# A Minibinder on the Helical Face of a TetR/AcrR Regulator

The surface covered by this binder is a compact patch of helices and adjoining loops, with exposed hydrophobic side chains and accessible backbone. It belongs to a TetR/AcrR family transcriptional regulator from Actinomycetes. The binder has 69 residues, and each step applies one or more mutations to the best design so far. All structures, and all gains, losses and ties described here, are estimated by computation and have not been measured.

Target sequence: MAGTAAAANSGTAKTAEGTRDRLVRTASRLMQRGGYENTPVKQLVREAEATLGSLYHFFPGGKQELAVAAIHYGDEEFTELIRGGLRAHADPALAVEAVAVLLADALAASDWRDGCPVTTTALETVGRIPELQTACAGAFAHWQELVAAKLLASGHPEQEARDLAATVINTLEGAETSAQVTQSRTPLLVAGRHLARLVTSYANEAP

Starting binder sequence: EPPLSPAQLKLAAIYARKKRVKGQPTGDDELVAKYDIDEDDLDEYDDLVEEDEAFFNELLARYRRQLRQ

Folding the sequences together gives this model.
């Protein structure tokens, strides 16, 4: 009676991943872990089960064009984690803490290998590869906008919402790095608790 | 057919240099001379050339076609 378990998935099976998507996902994973320069094209195509010809078919600009697409892919993945935490609570302080918990859980589930999708590449290439710098900066700005939107919806003034959102993302990025290096959820859990207190402190202020 | 990108041109140059017969001029000499191809470039692409020679041949063919336009 083999095959009965496959039917239990309710028929919403994910579309088979095409070569372009395999290349992008593989590049995102490899660059997240080792950076742009230290990710050889040979390794990219081998691990994506692709060929150099297919890489240049989808990305005529080569490794750099693929890398930009990989940064956008990582942005979207991190975005979904952030949205998940932000949607978990109406209270933005609790929502920000939930984001930190989700980041900690995802990092632990990856055996401490899949932290921020852009940081390694951003720090490695800043000042040298403008298209990657723009894509990485765009990812950070995008995540700050998500948090700012939550704070605005909860009644924070616009400039305060933007400043708090930047603080939240910057603190979580630092905590993610510490969590990854120490192989511990604790830096993210501590950051989440204190970010929640920070957000609450602004909600208690009288104009 | 879109023009070859700078990245595709460098790749074509790497392939042309690997195929060059010593001392024999080819139509690809200007392409090879334009790019500063070192031994690390050649080594990185050795296996890829063997695995996908048809792709590299087509890059050179496209380059040669675009020179004639």
């Amino acid at each position: 009676m083999a095959g009965t378990a496959a039917a239990a998935n309710s028929g919403t099976a994910k579309t088979a991943e095409g070569t372009r998507d395999r290349l992008v996902r593989t590049a995102s994973r490899l660059m997240q872990r080792g950076g742009y320069e230290n990710t050889p094209v040979k390794q990219l195509v081998r691990e994506a089960e692709a060929t150099l010809g297919s890489l240049y078919h989808f990305f005529p600009g080569g490794k750099q064009e693929l890398a930009v697409a990989a940064i956008h892919y990582g942005d979207e993945e991190f975005t979904e984690l952030i949205r998940g935490g932000l949607r978990a609570h109406a209270d933005p302080a609790l929502a920000v803490e939930a984001v930190a918990v989700l980041l900690a859980d995802a990092l632990a589930a990856s055996d401490w290998r899949d932290g921020c999708p852009v940081t390694t590449t951003a720090l490695e290439t800043v000042g040298r590869i403008p298209e990657l710098q723009t894509a990485c900066a765009g990812a950070f700005a995008h995540w700050q906008e998500l948090v700012a939107a939550k704070l605005l919806a909860s009644g924070h003034p616009e400039q305060e919402a933007r400043d708090l959102a930047a603080t939240v993302i910057n603190t979580l990025e630092g905590a993610e790095t510490s969590a990854q290096v120490t192989q511990s959820r604790t830096p993210l859990l501590v950051a989440g608790r204190h970010l929640a207190r920070l957000v609450t402190s602004y909600a208690n202020e009288a104009p | 057919e879109p023009p070859l990108s700078p990245a595709q041109l460098k790749l074509a140059a790497i392939y042309a240099r690997k195929k060059r017969v010593k001392g024999q001029p080819t139509g690809d000499d200007e392409l090879v001379a334009k790019y500063d191809i070192d031994e690390d470039d050649l080594d990185e692409y050795d296996d890829l050339v063997e695995e996908d020679e048809a792709f590299f041949n087509e890059l050179l063919a496209r380059y040669r076609r675009q020179l004639r336009q």

Initially, the binder's S5 hydrogen-bonds to the backbone of target P60, and helix 1 lies against target L52, Y56, P60 and G61. Binder Y45, L48, F55 and F56 gather around target L52. Binder D47 forms a salt bridge with target K42, and binder D52 hydrogen-bonds to the backbone of target G53. All mutations below are in the binder.

## Helix 1 and its neighbors

Step 1 makes Q8→E in helix 1, where the glutamine rests against target Y56 and P60. Carrying this mutation, the binder is predicted to bind better, and E8 is kept. The glutamate preserves both contacts, while binder E44 gains a hydrogen bond to the backbone of target V41. A similar shape probably maintains the fit, although no contact explains a benefit from the charge.

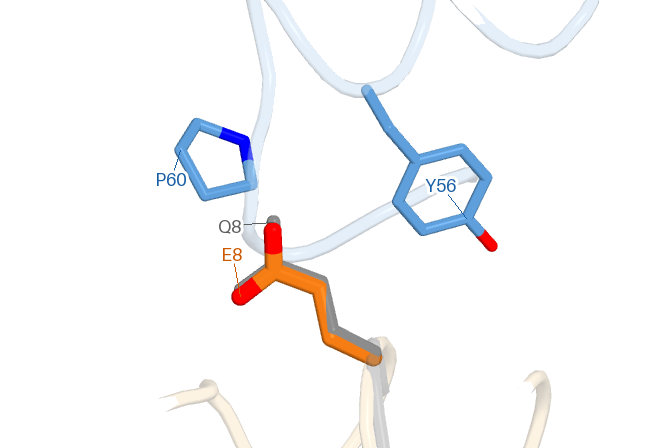
Q8→E beside target Y56 and P60, with the old side chain in gray, the new one in orange and target residues in blue. Throughout, dashed lines are the polar contacts of just the one model drawn; the text follows the consensus of the predictions, so the two can differ.

Step 2 combines S5→Y, E8→F and Y45→K. Loop residue S5 bonds to the backbone of target P60, E8 touches Y56 and P60, and Y45 in helix 3 meets L52. With these mutations, computed binding comes out far weaker, and they are discarded. No reliable bound arrangement emerges. Added bulk near P60 or a charge beside hydrophobic L52 could be responsible.

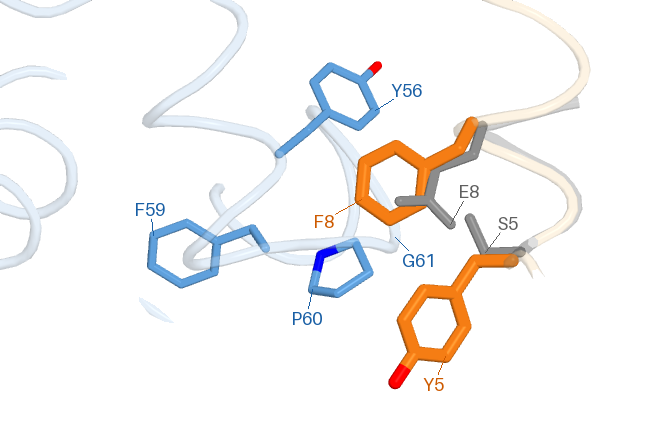
E8→F and S5→Y, overlaid on the earlier pose, near target Y56, F59, P60 and G61.

Step 3 introduces I14→K in helix 1, D38→N in a loop, and Y45→F. Only Y45 has a steady contact, with target L52. According to the model, the combination likely enhances binding, and all three are retained. F45 still meets L52, while K14 and N38 make no steady contact. The binder shifts: its A7 moves from target G61 to P60, E44 packs and hydrogen-bonds with Y56, E8 leaves Y56, and S5 loses its bond. Phenylalanine plausibly suits a leucine neighbor, but its share of the gain is unknown.

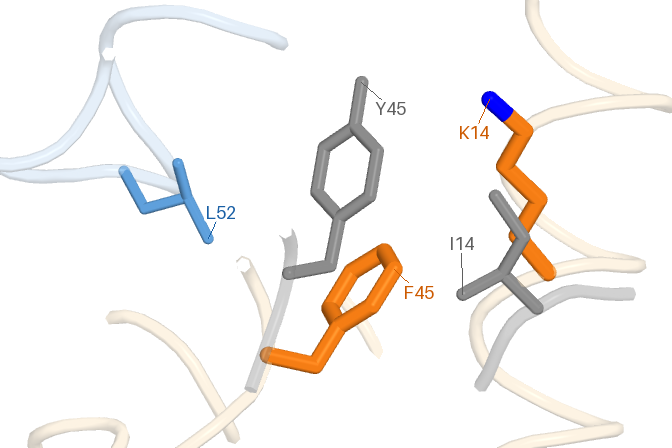
Y45→F and I14→K, with the old binder overlaid on the new pose and target L52 drawn.

Step 4 pairs P6→D with K18→Y, both at helix 1 positions lacking steady target contact. The predicted effect is a probable severe impairment, so neither is adopted. The model cannot place the variant with confidence, and no direct contact accounts for this.

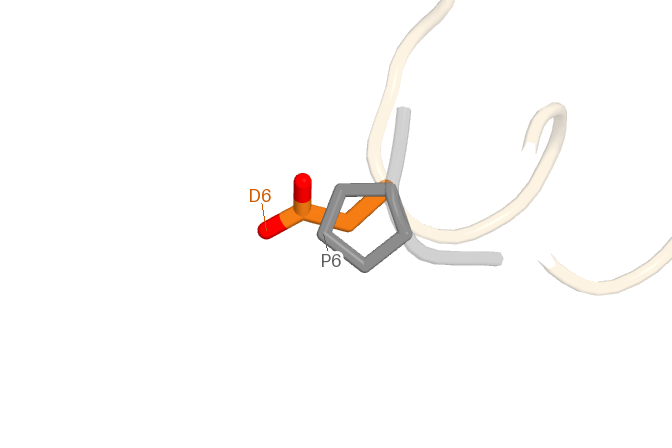
P6→D overlaid on the earlier pose, with no target residue close enough to draw.

Step 5 makes A7→D and E44→F. A7 lies against target P60, and E44 in helix 3 packs and hydrogen-bonds with target Y56. Applied to this binder, the pair is predicted to be highly detrimental and is dropped. The bound position becomes uncertain. Phenylalanine cannot supply the side-chain hydrogen bond, and aspartate brings charge to a nonpolar contact, so either may contribute.

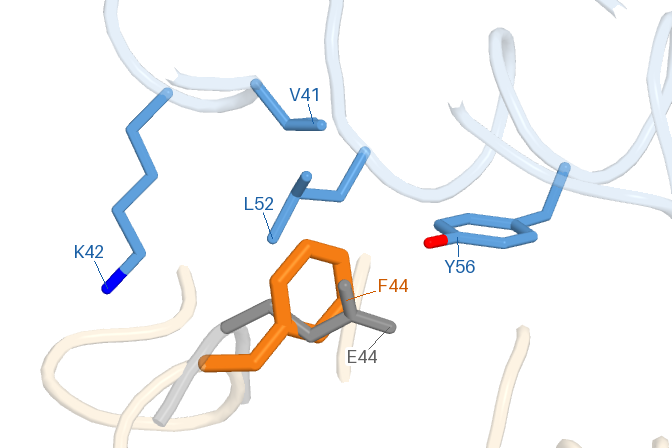
E44→F among target V41, K42, L52 and Y56.

Step 6 combines L11→V, at a helix 1 contact with target Y56, and K34→Q, at a helix 2 position without a steady partner. This variant is expected to bind more tightly and becomes the best design so far. V11 maintains the Y56 contact, Q34 has none, and binder L48 now packs against target L52. The shorter side chain may let the surfaces settle together, though the two mutations are not separated.

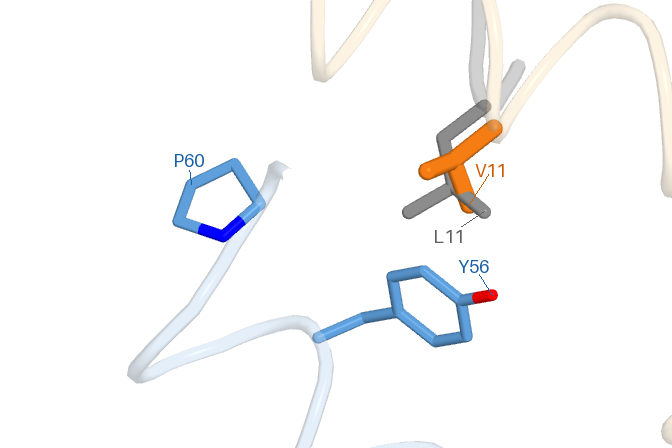
L11→V beside target Y56 and P60.

Step 7 tests K18→Y alone, replacing a lysine with no steady hold on the target. Carrying it, the binder is greatly impaired in predicted binding, so K18 stays. Again no trustworthy pose results. This mutation could therefore have been enough to cause the loss in step 4, perhaps by disturbing the binder's own structure, though the contacts offer no explanation.

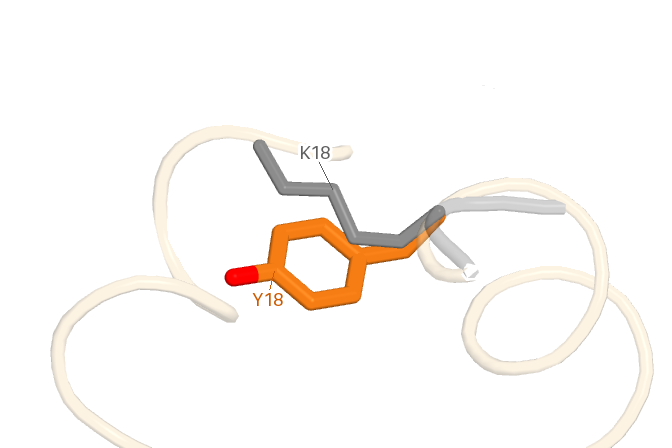
K18→Y overlaid on the earlier pose, with no target residue within drawing range.

## Around target L52 and G53

Step 8 makes V49→T in the loop before helix 4 and L67→K within that helix. V49 only grazes target T51, and L67 has no steady contact. With both mutations, modelled binding comes out stronger, and they are carried forward. Neither new residue engages the target steadily, while binder L48 and F56 lose contacts with target L52 and G53, respectively. The contacts do not explain the gain, but polar residues may better suit these peripheral positions.

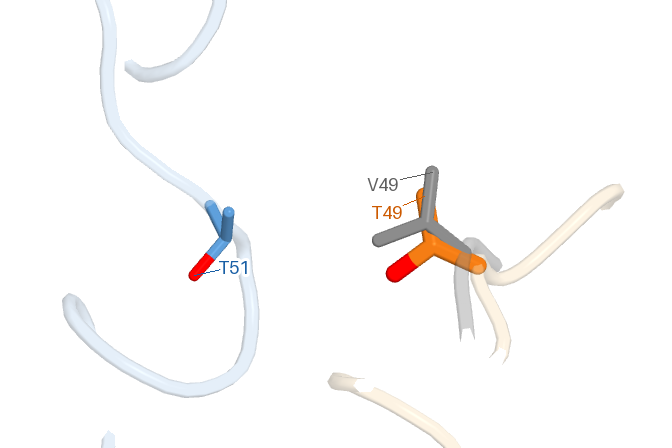
V49→T near target T51.

Step 9 pairs A7→V with E44→V. A7 touches target P60, while E44 now packs against V41, L52 and Y56 and hydrogen-bonds to Y56. The model indicates that the pair likely diminishes binding greatly, and it is set aside. V7 still meets P60. V44 keeps V41 and L52 and bonds through its backbone to K42, but no longer reaches Y56. Binder F45 leaves L52, and K14 loses a hydrogen bond it has by now formed with Y56. Valine may be too short and nonpolar for position 44, although V7 could share the blame.

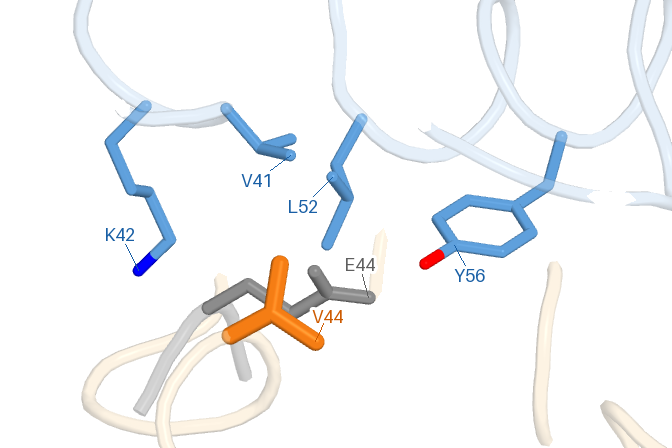
E44→V among target V41, K42, L52 and Y56.

Step 10 combines V11→Q, E44→R and F56→R. All three original residues touch target Y56, and both E44 and the helix 4 residue F56 also meet L52. The model points to a probable severe impairment, and the set is rejected. It finds no dependable docking arrangement. Replacing two hydrophobic contacts while reversing a charge may be too disruptive, but no single cause can be identified.

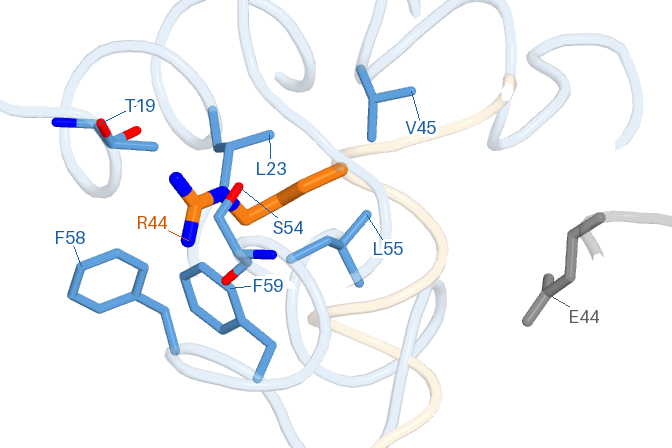
E44→R overlaid on the earlier pose, with target T19, L23, V45, S54, L55, F58 and F59 drawn.

Step 11 makes D52→I in helix 4, where the aspartate touches target L52 and hydrogen-bonds to the backbone of G53. This mutation is predicted to be strongly detrimental, so D52 remains. I52 merely packs against G53, and the pose shifts. Binder P6 reaches target E131, A7 trades P60 for G61 and Q64, E44 leaves L52, and K14 loses its bond to Y56. The aspartate's hydrogen bond probably helps fix the binder's orientation.

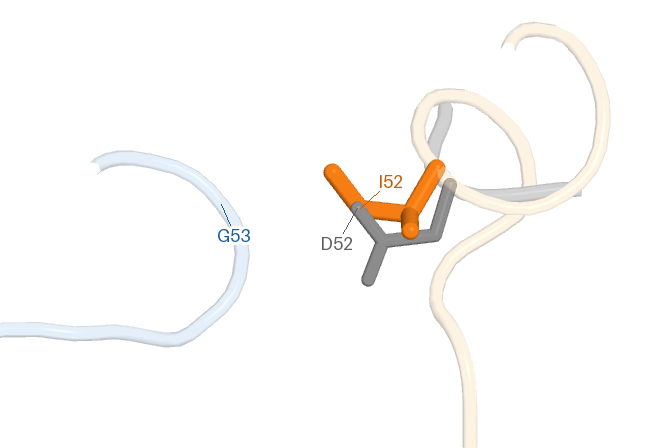
D52→I beside target G53, with the old binder overlaid on the new pose.

## Around target Y56

Step 12 tests E8→W, replacing a glutamate that now touches only target P60. The variant is expected to bind far more loosely and is not kept. Tryptophan spreads across target Y56, H57 and P60, and binder D52 gains a bond to the backbone of L52, but the K14 bond to Y56 disappears. Despite its wider contact, the ring may crowd this edge of the interface.

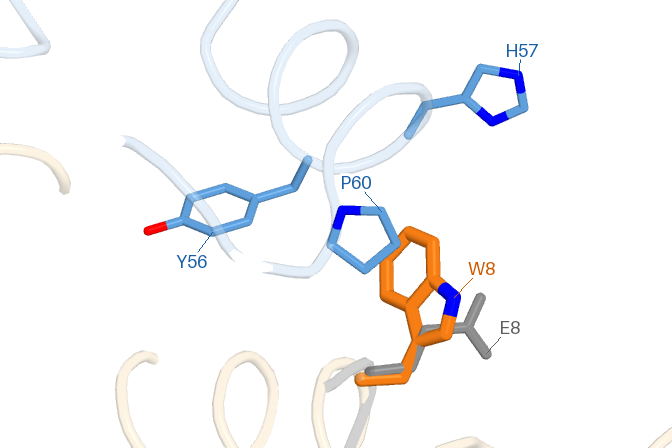
E8→W against target Y56, H57 and P60.

Step 13 makes F55→Q in helix 4, where the ring covers target G53, Y56 and H57. Carrying this mutation, the binder is sharply impaired in modelled binding, and F55 is retained. Glutamine touches G53 and bonds to its backbone but abandons Y56 and H57, while binder E8 leaves P60. Gains elsewhere include a salt bridge from binder D47 to target K42. These apparently cannot replace a broad aromatic surface over the shallow spot left by glycine.

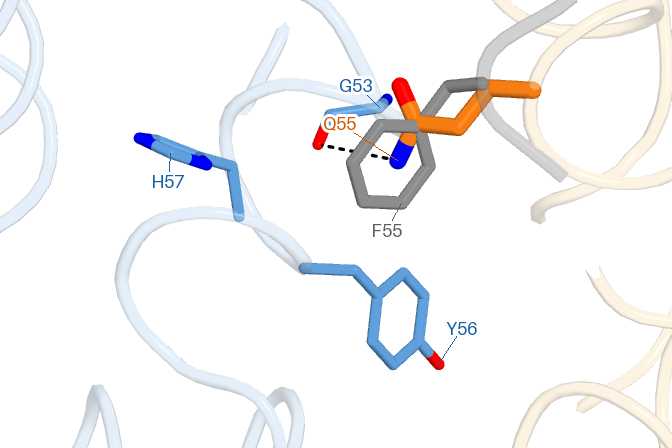
F55→Q beside target G53, Y56 and H57.

Step 14 pairs E8→H, at the contact with target P60, and E44→A, at the contact with V41, L52 and Y56. With these mutations, predicted binding comes out much weaker, and both are discarded. H8 keeps P60 and bonds to the backbone of Y56, but A44 reaches only L52, and K14 again loses its bond. A ring at position 8 or a short side chain at 44 could each be costly.

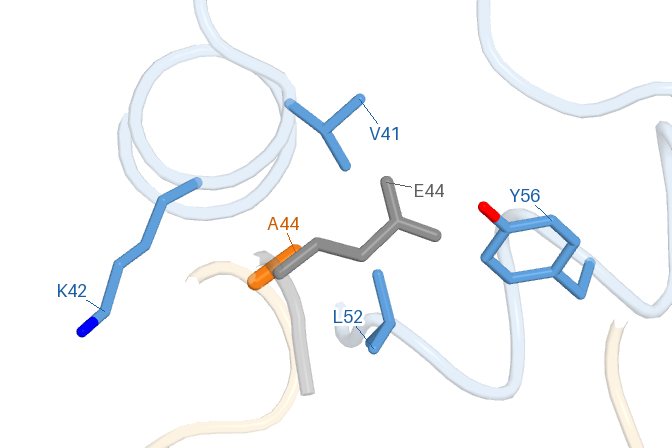
E44→A among target V41, K42, L52 and Y56.

Step 15 combines K14→M and E44→Q, replacing two residues that hydrogen-bond to target Y56. In the model, the pair likely has little effect on binding, and the best design so far is unchanged. M14 only brushes Y56. Q44 loses V41 but preserves the Y56 bond and the packing with L52 and Y56, while binder F56 regains G53. This suggests that reach and hydrogen bonding matter more than charge at position 44. It also makes loss of the K14 bond a doubtful sole explanation for earlier declines.

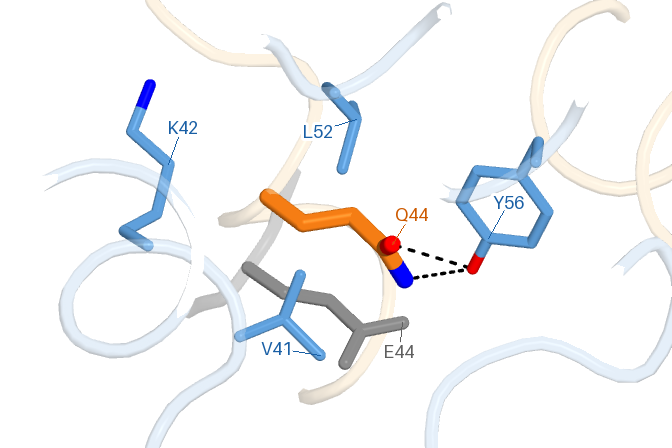
E44→Q among target V41, K42, L52 and Y56.

Step 16 makes D46→E and F56→L. Loop residue D46 bonds through its backbone to target K42, and F56 touches target L52 and Y56. The computed result is a probable large impairment, and neither is adopted. E46 preserves the backbone bond, whereas L56 meets only L52. Binder A7 and E8 move from P60 to G61 and Y56, respectively, S5 regains its bond to P60, and K14 loses its bond to Y56. The lost aromatic contact is a plausible cause, although it is not isolated.

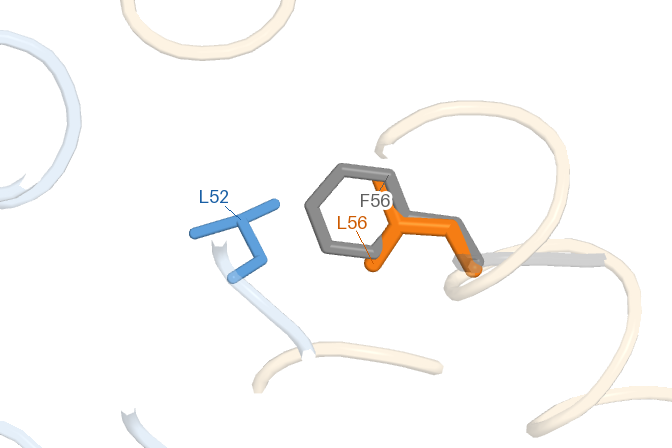
F56→L beside target L52, with the old binder overlaid on the new pose.

## The interface as a whole

The best design overall comes from step 8 and carries Q8→E, L11→V, I14→K, K34→Q, D38→N, Y45→F, V49→T and L67→K. It is predicted to bind far better than the starting design, with a confidently modelled interface.

Final binder sequence: EPPLSPAELKVAAKYARKKRVKGQPTGDDELVAQYDINEDDLDEFDDLTEEDEAFFNELLARYRRQKRQ

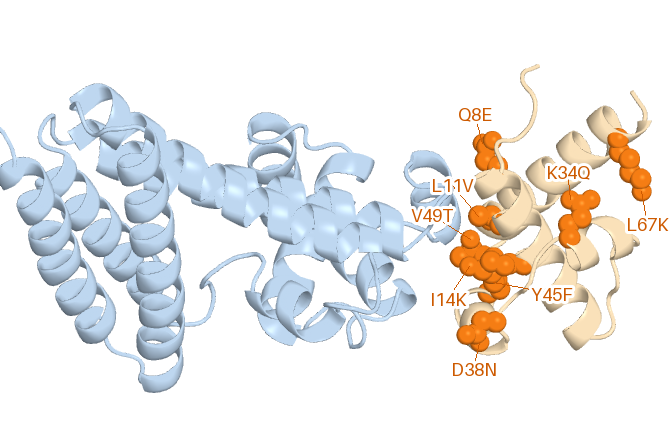
The final complex, with the target in pale blue, the binder in pale orange and side chains that differ from the start as orange spheres.

The predictions favor a binder that surrounds target L52, G53 and Y56 with hydrophobic packing and well-placed hydrogen bonds. Single mutations support an aromatic ring at binder position 55 and an aspartate at 52 that bonds to the G53 backbone. Combined mutations suggest phenylalanine at 45 and 56, a compact hydrophobic residue at 11, and glutamate or glutamine at 44 to reach Y56. Beside target P60, the favored design has alanine at 7 and glutamate at 8, while the backbone at 46 bonds to target K42.

The predictions disfavor bulky rings at binder position 8, tyrosine at 18, isoleucine at 52 and glutamine at 55. Less certainly, they argue against shortening residue 44, making it aromatic or reversing its charge, and against removing the ring at 56. Extra contacts elsewhere do not appear to compensate for a disturbed fit around target G53 and Y56.